The target was a hemerythrin-like domain-containing protein from an unclassified member of the Parcubacteria group, and the binder was a 76-residue miniprotein.

Target sequence: MSIISEFMNKEHAQLDDLWLNFLELCEDLEAFTRTSELFDKYKTMLLVHMKLEDEYLFPRVSQHLGFEDDAPLIARARDDHKVLLKLLALTEEAFLKQDIERILLVGNNFKQASIKHHERESEIQYPVSDKFISEDEWLEILVSVCDQPKDL

Starting binder sequence: QKLDEKFKAIIKYDIFKYVLVFPSKFSEKNIDDQVEFFMNFIISKYPEIKKENYNKEELPKFIKEAIKEVLKEINQ

Here is the predicted structure of the unmutated complex.
Amino acid sequence: MSIISEFMNKEHAQLDDLWLNFLELCEDLEAFTRTSELFDKYKTMLLVHMKLEDEYLFPRVSQHLGFEDDAPLIARARDDHKVLLKLLALTEEAFLKQDIERILLVGNNFKQASIKHHERESEIQYPVSDKFISEDEWLEILVSVCDQPKDL
Amino acid sequence: QKLDEKFKAIIKYDIFKYVLVFPSKFSEKNIDDQVEFFMNFIISKYPEIKKENYNKEELPKFIKEAIKEVLKEINQ
């Protein structure tokens, strides 16, 4: 019944935990190389997660709701993604300059925005997805993402 | 088929993510090591799979084929 919500909330938990570990390691420059690998891992996992939503799940949700373009709730989630990607890029810029104070400042802003976005998806977009996306459609979505790796 | 199609899709997606994250660690040259890694990962994340008797034979085979499929798509 809640197959999409359960899957995506596990993804959010993994992403949130990984970001906390990244920020914790950023407090000490002695682990910079390991911290860089953790950032790249987070970025890759986030982009795959957003690709699954933006390119596969959310268009189908909007279609089921009867919209030719994005349904309003989907457009809001896409706007959240744009804000998160901007904050991620600012954090990456600060990280490459090894500016610890700015990494932690912008990285904590990203964390807060991410938590709010995840909560909104858990309360709105994912329950709507569970209601309108069949299990067969969900399986097709998961497979389709794997078949198009070059878009990442 | 004993393994739910839902779990097959989820497992392939998880393999896809990890191959993208660690591209230098995944090749067909060391595929048996990769299968063992994902066996342990999947059983830890989805413990209900261990209760299915086929996970000792069918799951490693499925994981091996999924890794090969993902590597083929990435290398296109």

The site was largely helical. It included the nonpolar target residues F7, M45, V48, L52, L139, L142, V145 and C146, along with P149 and L152 in a loop, and charged residues such as K10, E11, K41, D136 and D147. The starting binder approached it mainly through helix 1, with further contacts from helix 4.

All structures and outcomes here were computed, and no affinity was measured. In each round, a script edited the best design so far, called the reference, and the variant was compared with it.

Round 1 made the edits E73W and Q76R at the binder's C-terminal end. The variant's affinity for the target was estimated to be lower than that of the reference. Binder E73 had rested against target P149 and the like-charged D147, while Q76 had formed a backbone hydrogen bond to target K150. The variant could not be placed reliably on the target. A bulky tryptophan may have fitted poorly, or arginine may have been unwelcome near a lysine, but the two effects could not be separated. The starting design remained the reference.

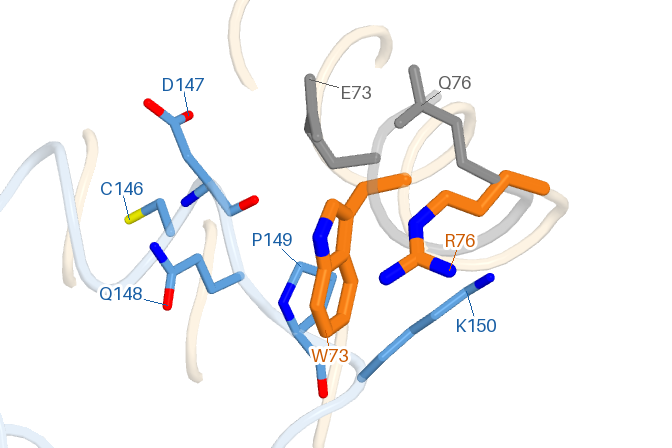
E73W and Q76R laid onto the reference's pose near target D147, P149 and K150, with old side chains in gray, new ones in orange and target residues in blue. These views use one predicted model apiece and draw its polar contacts as dashes; some don't hold up in repeat predictions, and the text doesn't count them.

In round 2, helix 1 was modified through A9V and V21Y, and predicted affinity held steady. Valine at position 9 kept alanine's contacts with target L139 and L142 and added V143. Tyrosine at 21 extended beyond target K41 and T44 to D40 and M45, and hydrogen-bonded to the K41 backbone. However, binder K12 lost target C146, and binder Y13 lost both its contact with L52 and its hydrogen bond to E11. Gains and losses may have cancelled, and neither edit was kept.

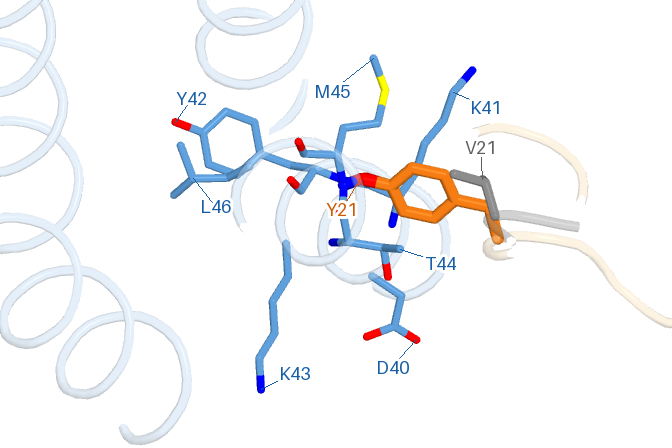
V21Y beside target D40, K41, T44 and M45.

Round 3 paired F22E, in a loop, with K45I, in helix 2, and amounted to an upgrade to predicted binding. Binder F22 had only grazed target K41, and its replacement lay near the like-charged E37, hardly an obvious gain. Binder K45 had brushed target K10 and Q14, whereas I45 formed a backbone hydrogen bond to K10. Removing a positive charge near that lysine may have helped. Elsewhere, binder K17 gained a hydrogen bond to target Q14 but lost V48, E73 moved clear of target D147, and I74 lost target P149. Both edits entered the reference.

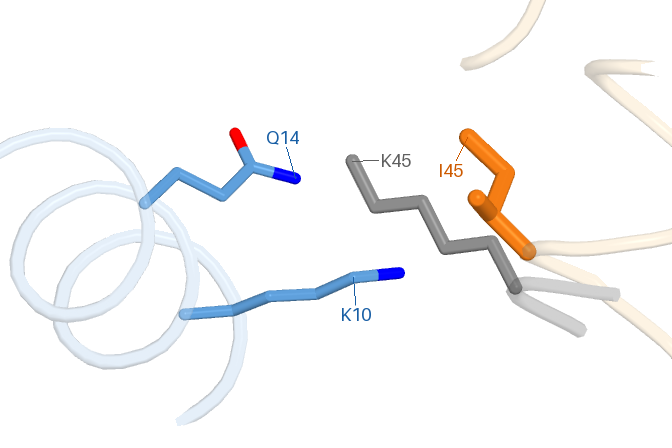
K45I beside target K10 and Q14.

Round 4 introduced L20T and V21H in helix 1. The estimated affinity was below that of the reference. Binder L20 had lain against target L152, and V21 against K41 and T44. No dependable model of the new complex emerged. Both edits replaced hydrocarbon with a more polar group, which plausibly weakened the packing, although either could have been responsible. They were discarded.

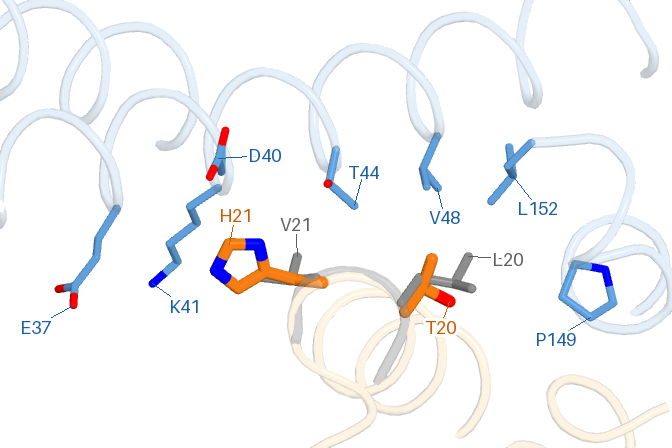
L20T and V21H among target K41, T44, V48 and L152.

Round 5 altered the early part of helix 1 through K6M and A9L, and computed affinity stayed about level. Binder K6 had touched target I3, and methionine also reached E135, W138 and L139. Leucine at 9 added target V143 to alanine's contact with L139. Binder Y13, K17 and Y18 picked up contacts as well. As in round 2, larger side chains touched more of the target without a predicted benefit, and the reference was unchanged.

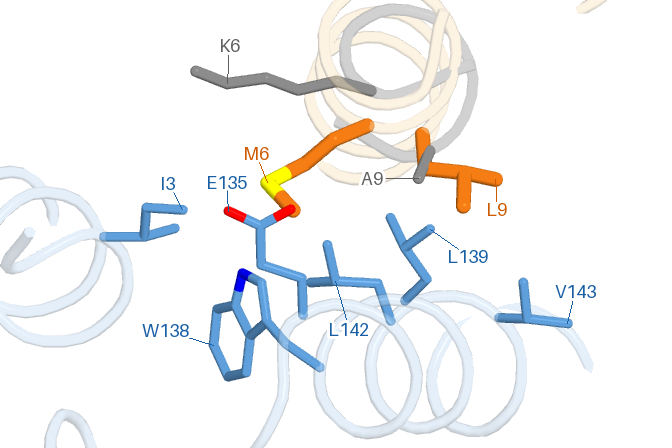
K6M and A9L near target I3, W138, L139 and V143.

Round 6 combined K6M with Y13R, a large downgrade to predicted binding. Binder Y13, in helix 1, had sat among target F7, V48, L52 and L142, with its hydroxyl bonded to E11. The variant had no credible bound arrangement. Since K6M had been tolerated in round 5, suspicion fell on Y13R. Arginine could in principle pair with E11, but it would also bring a charge into a mostly hydrophobic pocket. The pair was rejected.

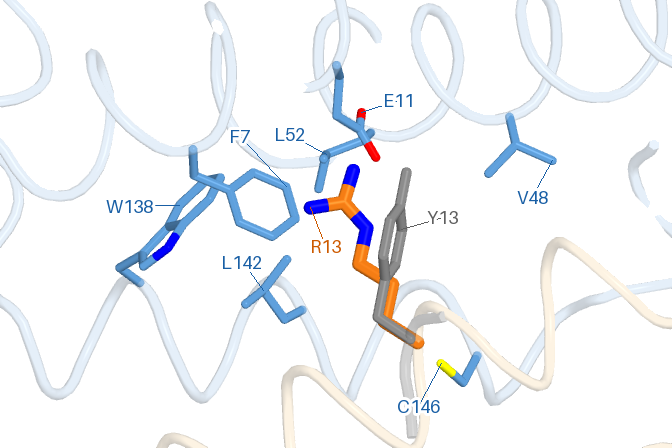
Y13R laid onto the reference's pose among target F7, E11, V48, L52 and L142.

Round 7 tested Y13I with Y18R. The variant's affinity was estimated to be far lower than that of the reference, and its position on the target was uncertain. Isoleucine is hydrophobic, but it is short and branched and probably could not fill the space of the tyrosine ring. Binder Y18 had made only glancing contact with target K41, yet arginine there could have added charge repulsion. Neither edit was carried forward.

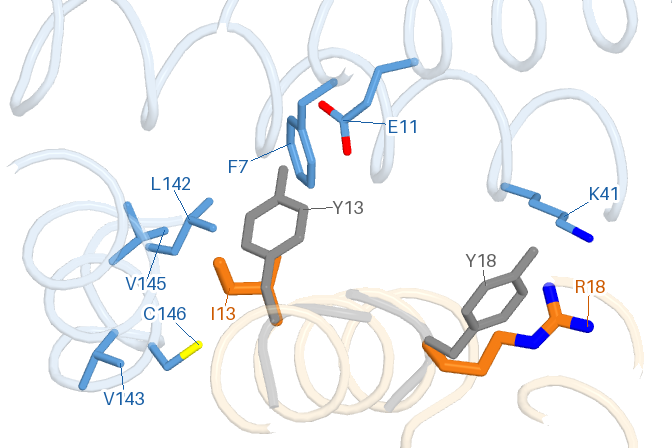
Y13I and Y18R laid onto the reference's pose near target F7, E11, K41 and L142.

In round 8, the binder was modified through I10W and Y13D, and predicted affinity fell steeply. Binder I10 had leaned on target F7, which also lined the pocket for Y13. The complex again could not be modelled with confidence. Aspartate would put a short, negative side chain among hydrophobic residues and near target E11, while tryptophan might crowd F7. The reference stayed as it was.

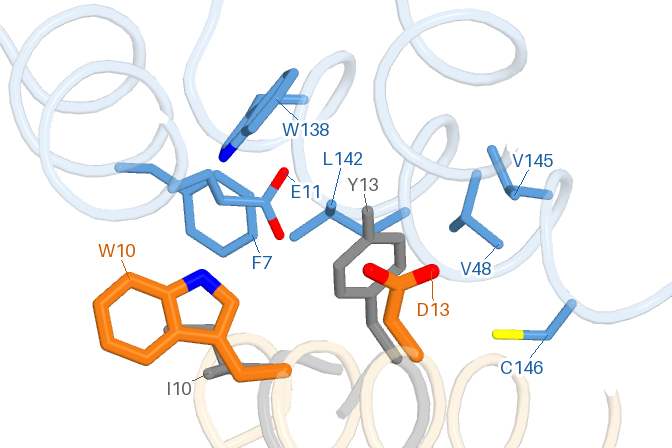
I10W and Y13D laid onto the reference's pose near target F7, E11, V48 and L142.

Round 9 brought Y13F and V21A, a large upgrade to predicted binding. Phenylalanine gave up the hydrogen bond to target E11, but kept F7, V48, L52 and L142 and added V145 and C146. Read with the three preceding rounds, this suggested that the pocket favored an aromatic ring and did not need the hydroxyl.

Alanine at 21, though smaller than valine, retained target K41 and T44 and added M45. Binder K17 regained target V48, and binder Y18 and E22 settled against K41, as if the helix had seated more closely. The gain could not be divided between the edits, and both joined the reference.

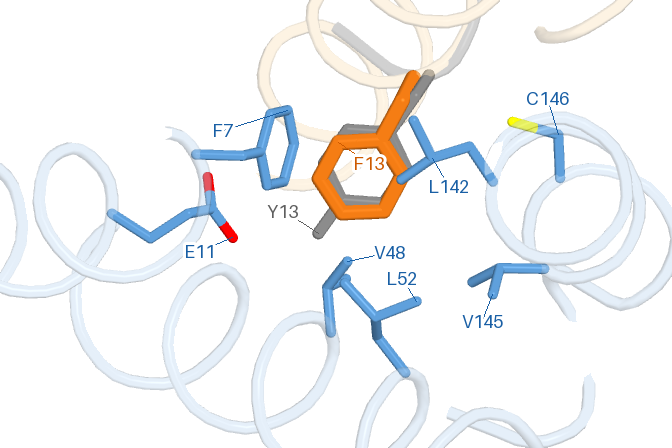
Y13F among target F7, V48, L52, L142, V145 and C146.

Round 10 made A21S and I45V. The estimated affinity was close to that of the reference. Serine preserved alanine's contacts with target K41, T44 and M45, so a small polar group appeared acceptable there. Binder I45 by now only skimmed target K10 and Q14, and valine still skimmed K10. These conservative edits were not retained.

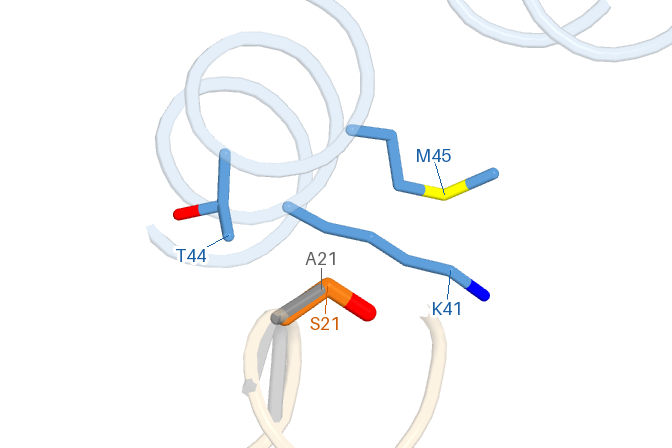
A21S beside target K41, T44 and M45.

Round 11 changed helix 1 through K17T and A21Y, and computed affinity dropped sharply. Binder K17 had formed a salt bridge with target E11 and a hydrogen bond with Q14, while its long chain lay along M45 and V48. Threonine has neither that reach nor that charge. The variant gave no trustworthy complex to inspect, but tyrosine at 21 had been tolerated in round 2, making the loss of K17 the likelier cause. Tyrosine might still have clashed in this newer background. Both edits were dropped.

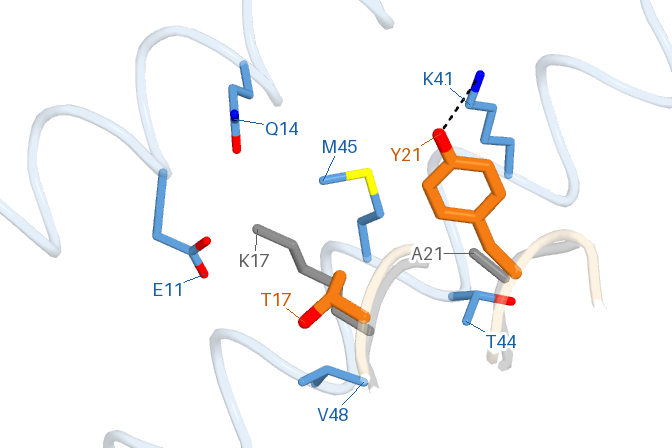
K17T and A21Y near target E11, Q14, K41, T44 and M45.

Round 12 paired E5K with D14N in helix 1, an upgrade to predicted binding. Binder E5 had scarcely met target L139, whereas lysine lay against it and formed a salt bridge with D136. Binder D14 had placed a negative charge near target E11, and neutral asparagine made only light contact with E11 and Q14. Both edits therefore plausibly suited the acidic surroundings. Binder Y46 also gained target K10, while E73 lost P149. The variant became the reference.

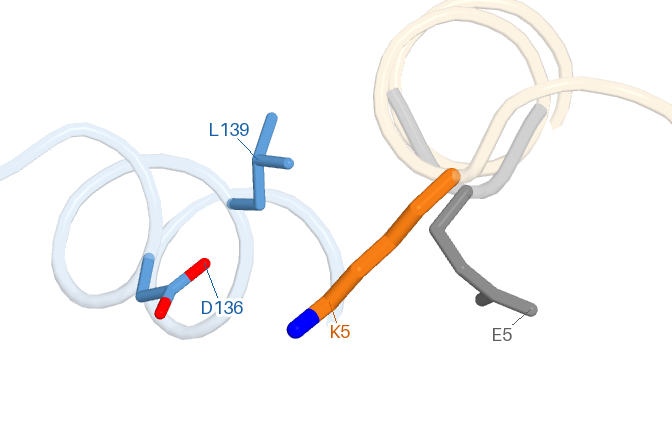
E5K beside target D136 and L139.

Round 13 introduced F62Y and E73K in helix 4. The variant's affinity was estimated to be higher than that of the reference. Binder position 62 had no consistent target contact with either residue. At 73, a glutamate near the like-charged target D147 gave way to a lysine resting against D147 and P149. Relief of repulsion was the simplest explanation, although an indirect effect of F62Y could not be excluded. Both edits were carried forward.

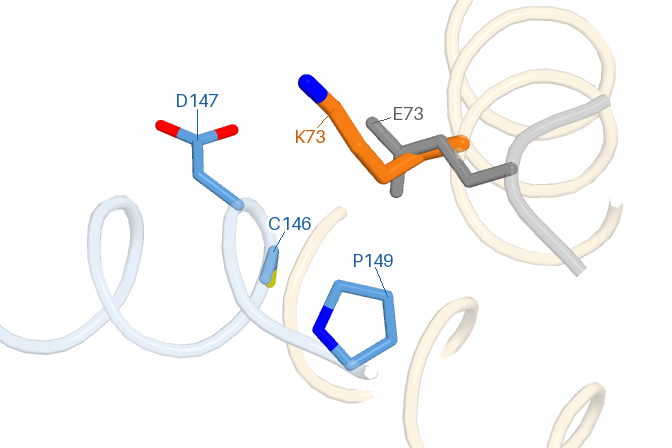
E73K beside target C146, D147 and P149.

In round 14, two loop positions were modified through D4S and N55D, and predicted affinity held steady. Neither position engaged the target before or after. Binder K73 gained a salt bridge with target D147, a distant change that brought no clear benefit. The reference was retained.

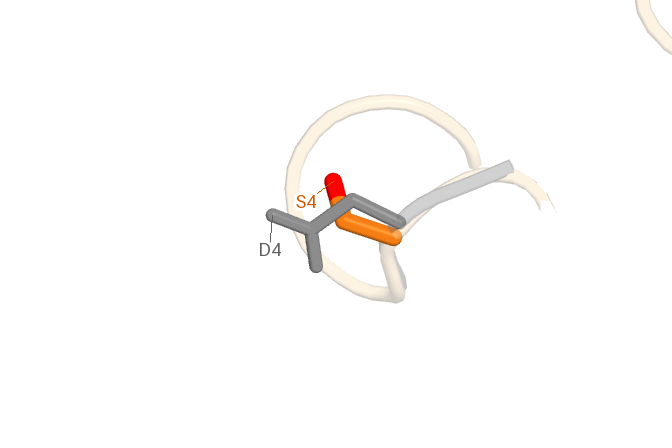
D4S, with no target residue close enough to be drawn.

Round 15 combined Q34N in helix 2 with E57Q in helix 4, and was about neutral for predicted binding. These positions also lacked stable target contacts, which fitted the outcome despite a new contact between binder L20 and target T44. Neither edit was kept.

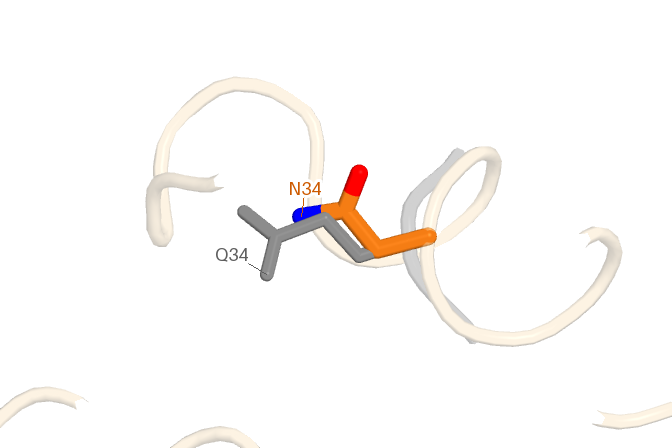
Q34N, with no target residue near enough to appear.

Round 16 made F16K and K73E. The estimated affinity was far below that of the reference, and no reliable complex was obtained. Binder F16, in helix 1, had covered target V48, V145, C146, P149 and L152, a nonpolar patch poorly suited to lysine. K73E removed the lysine beside target D147 and P149 and restored a negative charge. Earlier references had carried E73 and still bound in the models, so F16K probably did most of the damage. Both edits were rejected.

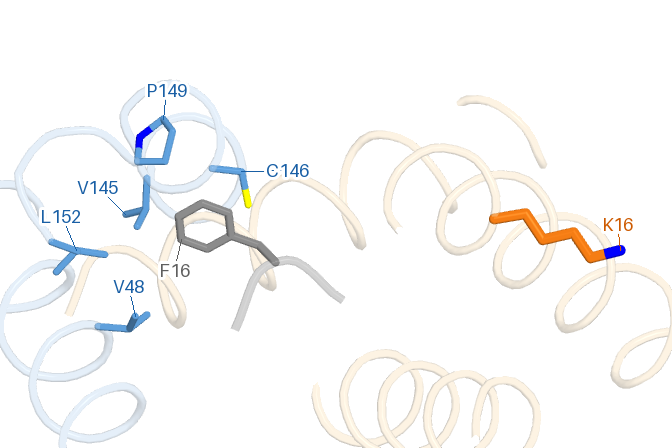
F16K laid onto the reference's pose among target V48, V145, C146, P149 and L152.

The best design overall was thus the one from round 13, carrying E5K, Y13F, D14N, V21A, F22E, K45I, F62Y and E73K. Its interface was modelled with confidence, and its predicted binding was far better than that of the starting design.

Final binder sequence: QKLDKKFKAIIKFNIFKYVLAEPSKFSEKNIDDQVEFFMNFIISIYPEIKKENYNKEELPKYIKEAIKEVLKKINQ

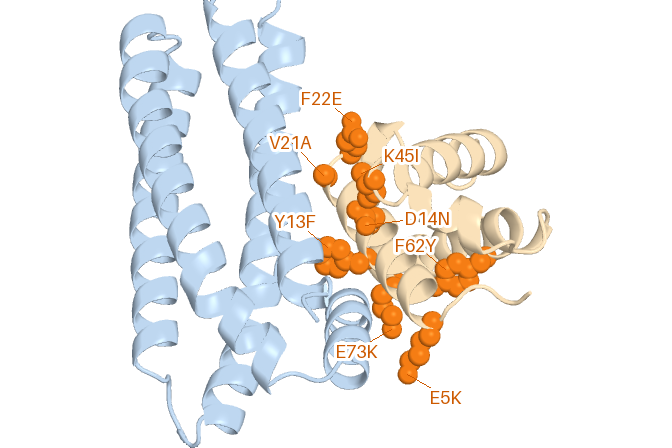
The final complex, with the target in pale blue, the binder in pale orange and the side chains that differ from the start as orange spheres.

Although edits were always tested in pairs, the predictions favored a consistent arrangement on binder helix 1. At its center were two aromatic rings: F13 in the pocket formed by target F7, V48, L52 and L142, and F16 over target V145, C146, P149 and L152. Beside them, binder K17 supplied a long, positive side chain for target E11 and Q14. Alanine sufficed at binder positions 9 and 21, where extra bulk brought no predicted gain.

Around this core, the predictions favored complementary charge: lysines at binder positions 5 and 73 for target D136 and D147, and neutral residues at 14 and 45 near target E11 and K10. Binder E22 also formed a salt bridge with target K41 in the final model. The changes to avoid, by these predictions, were a charged or nonaromatic residue at 13, a charge at 16, a short neutral side chain at 17, and like charges facing each other across the interface.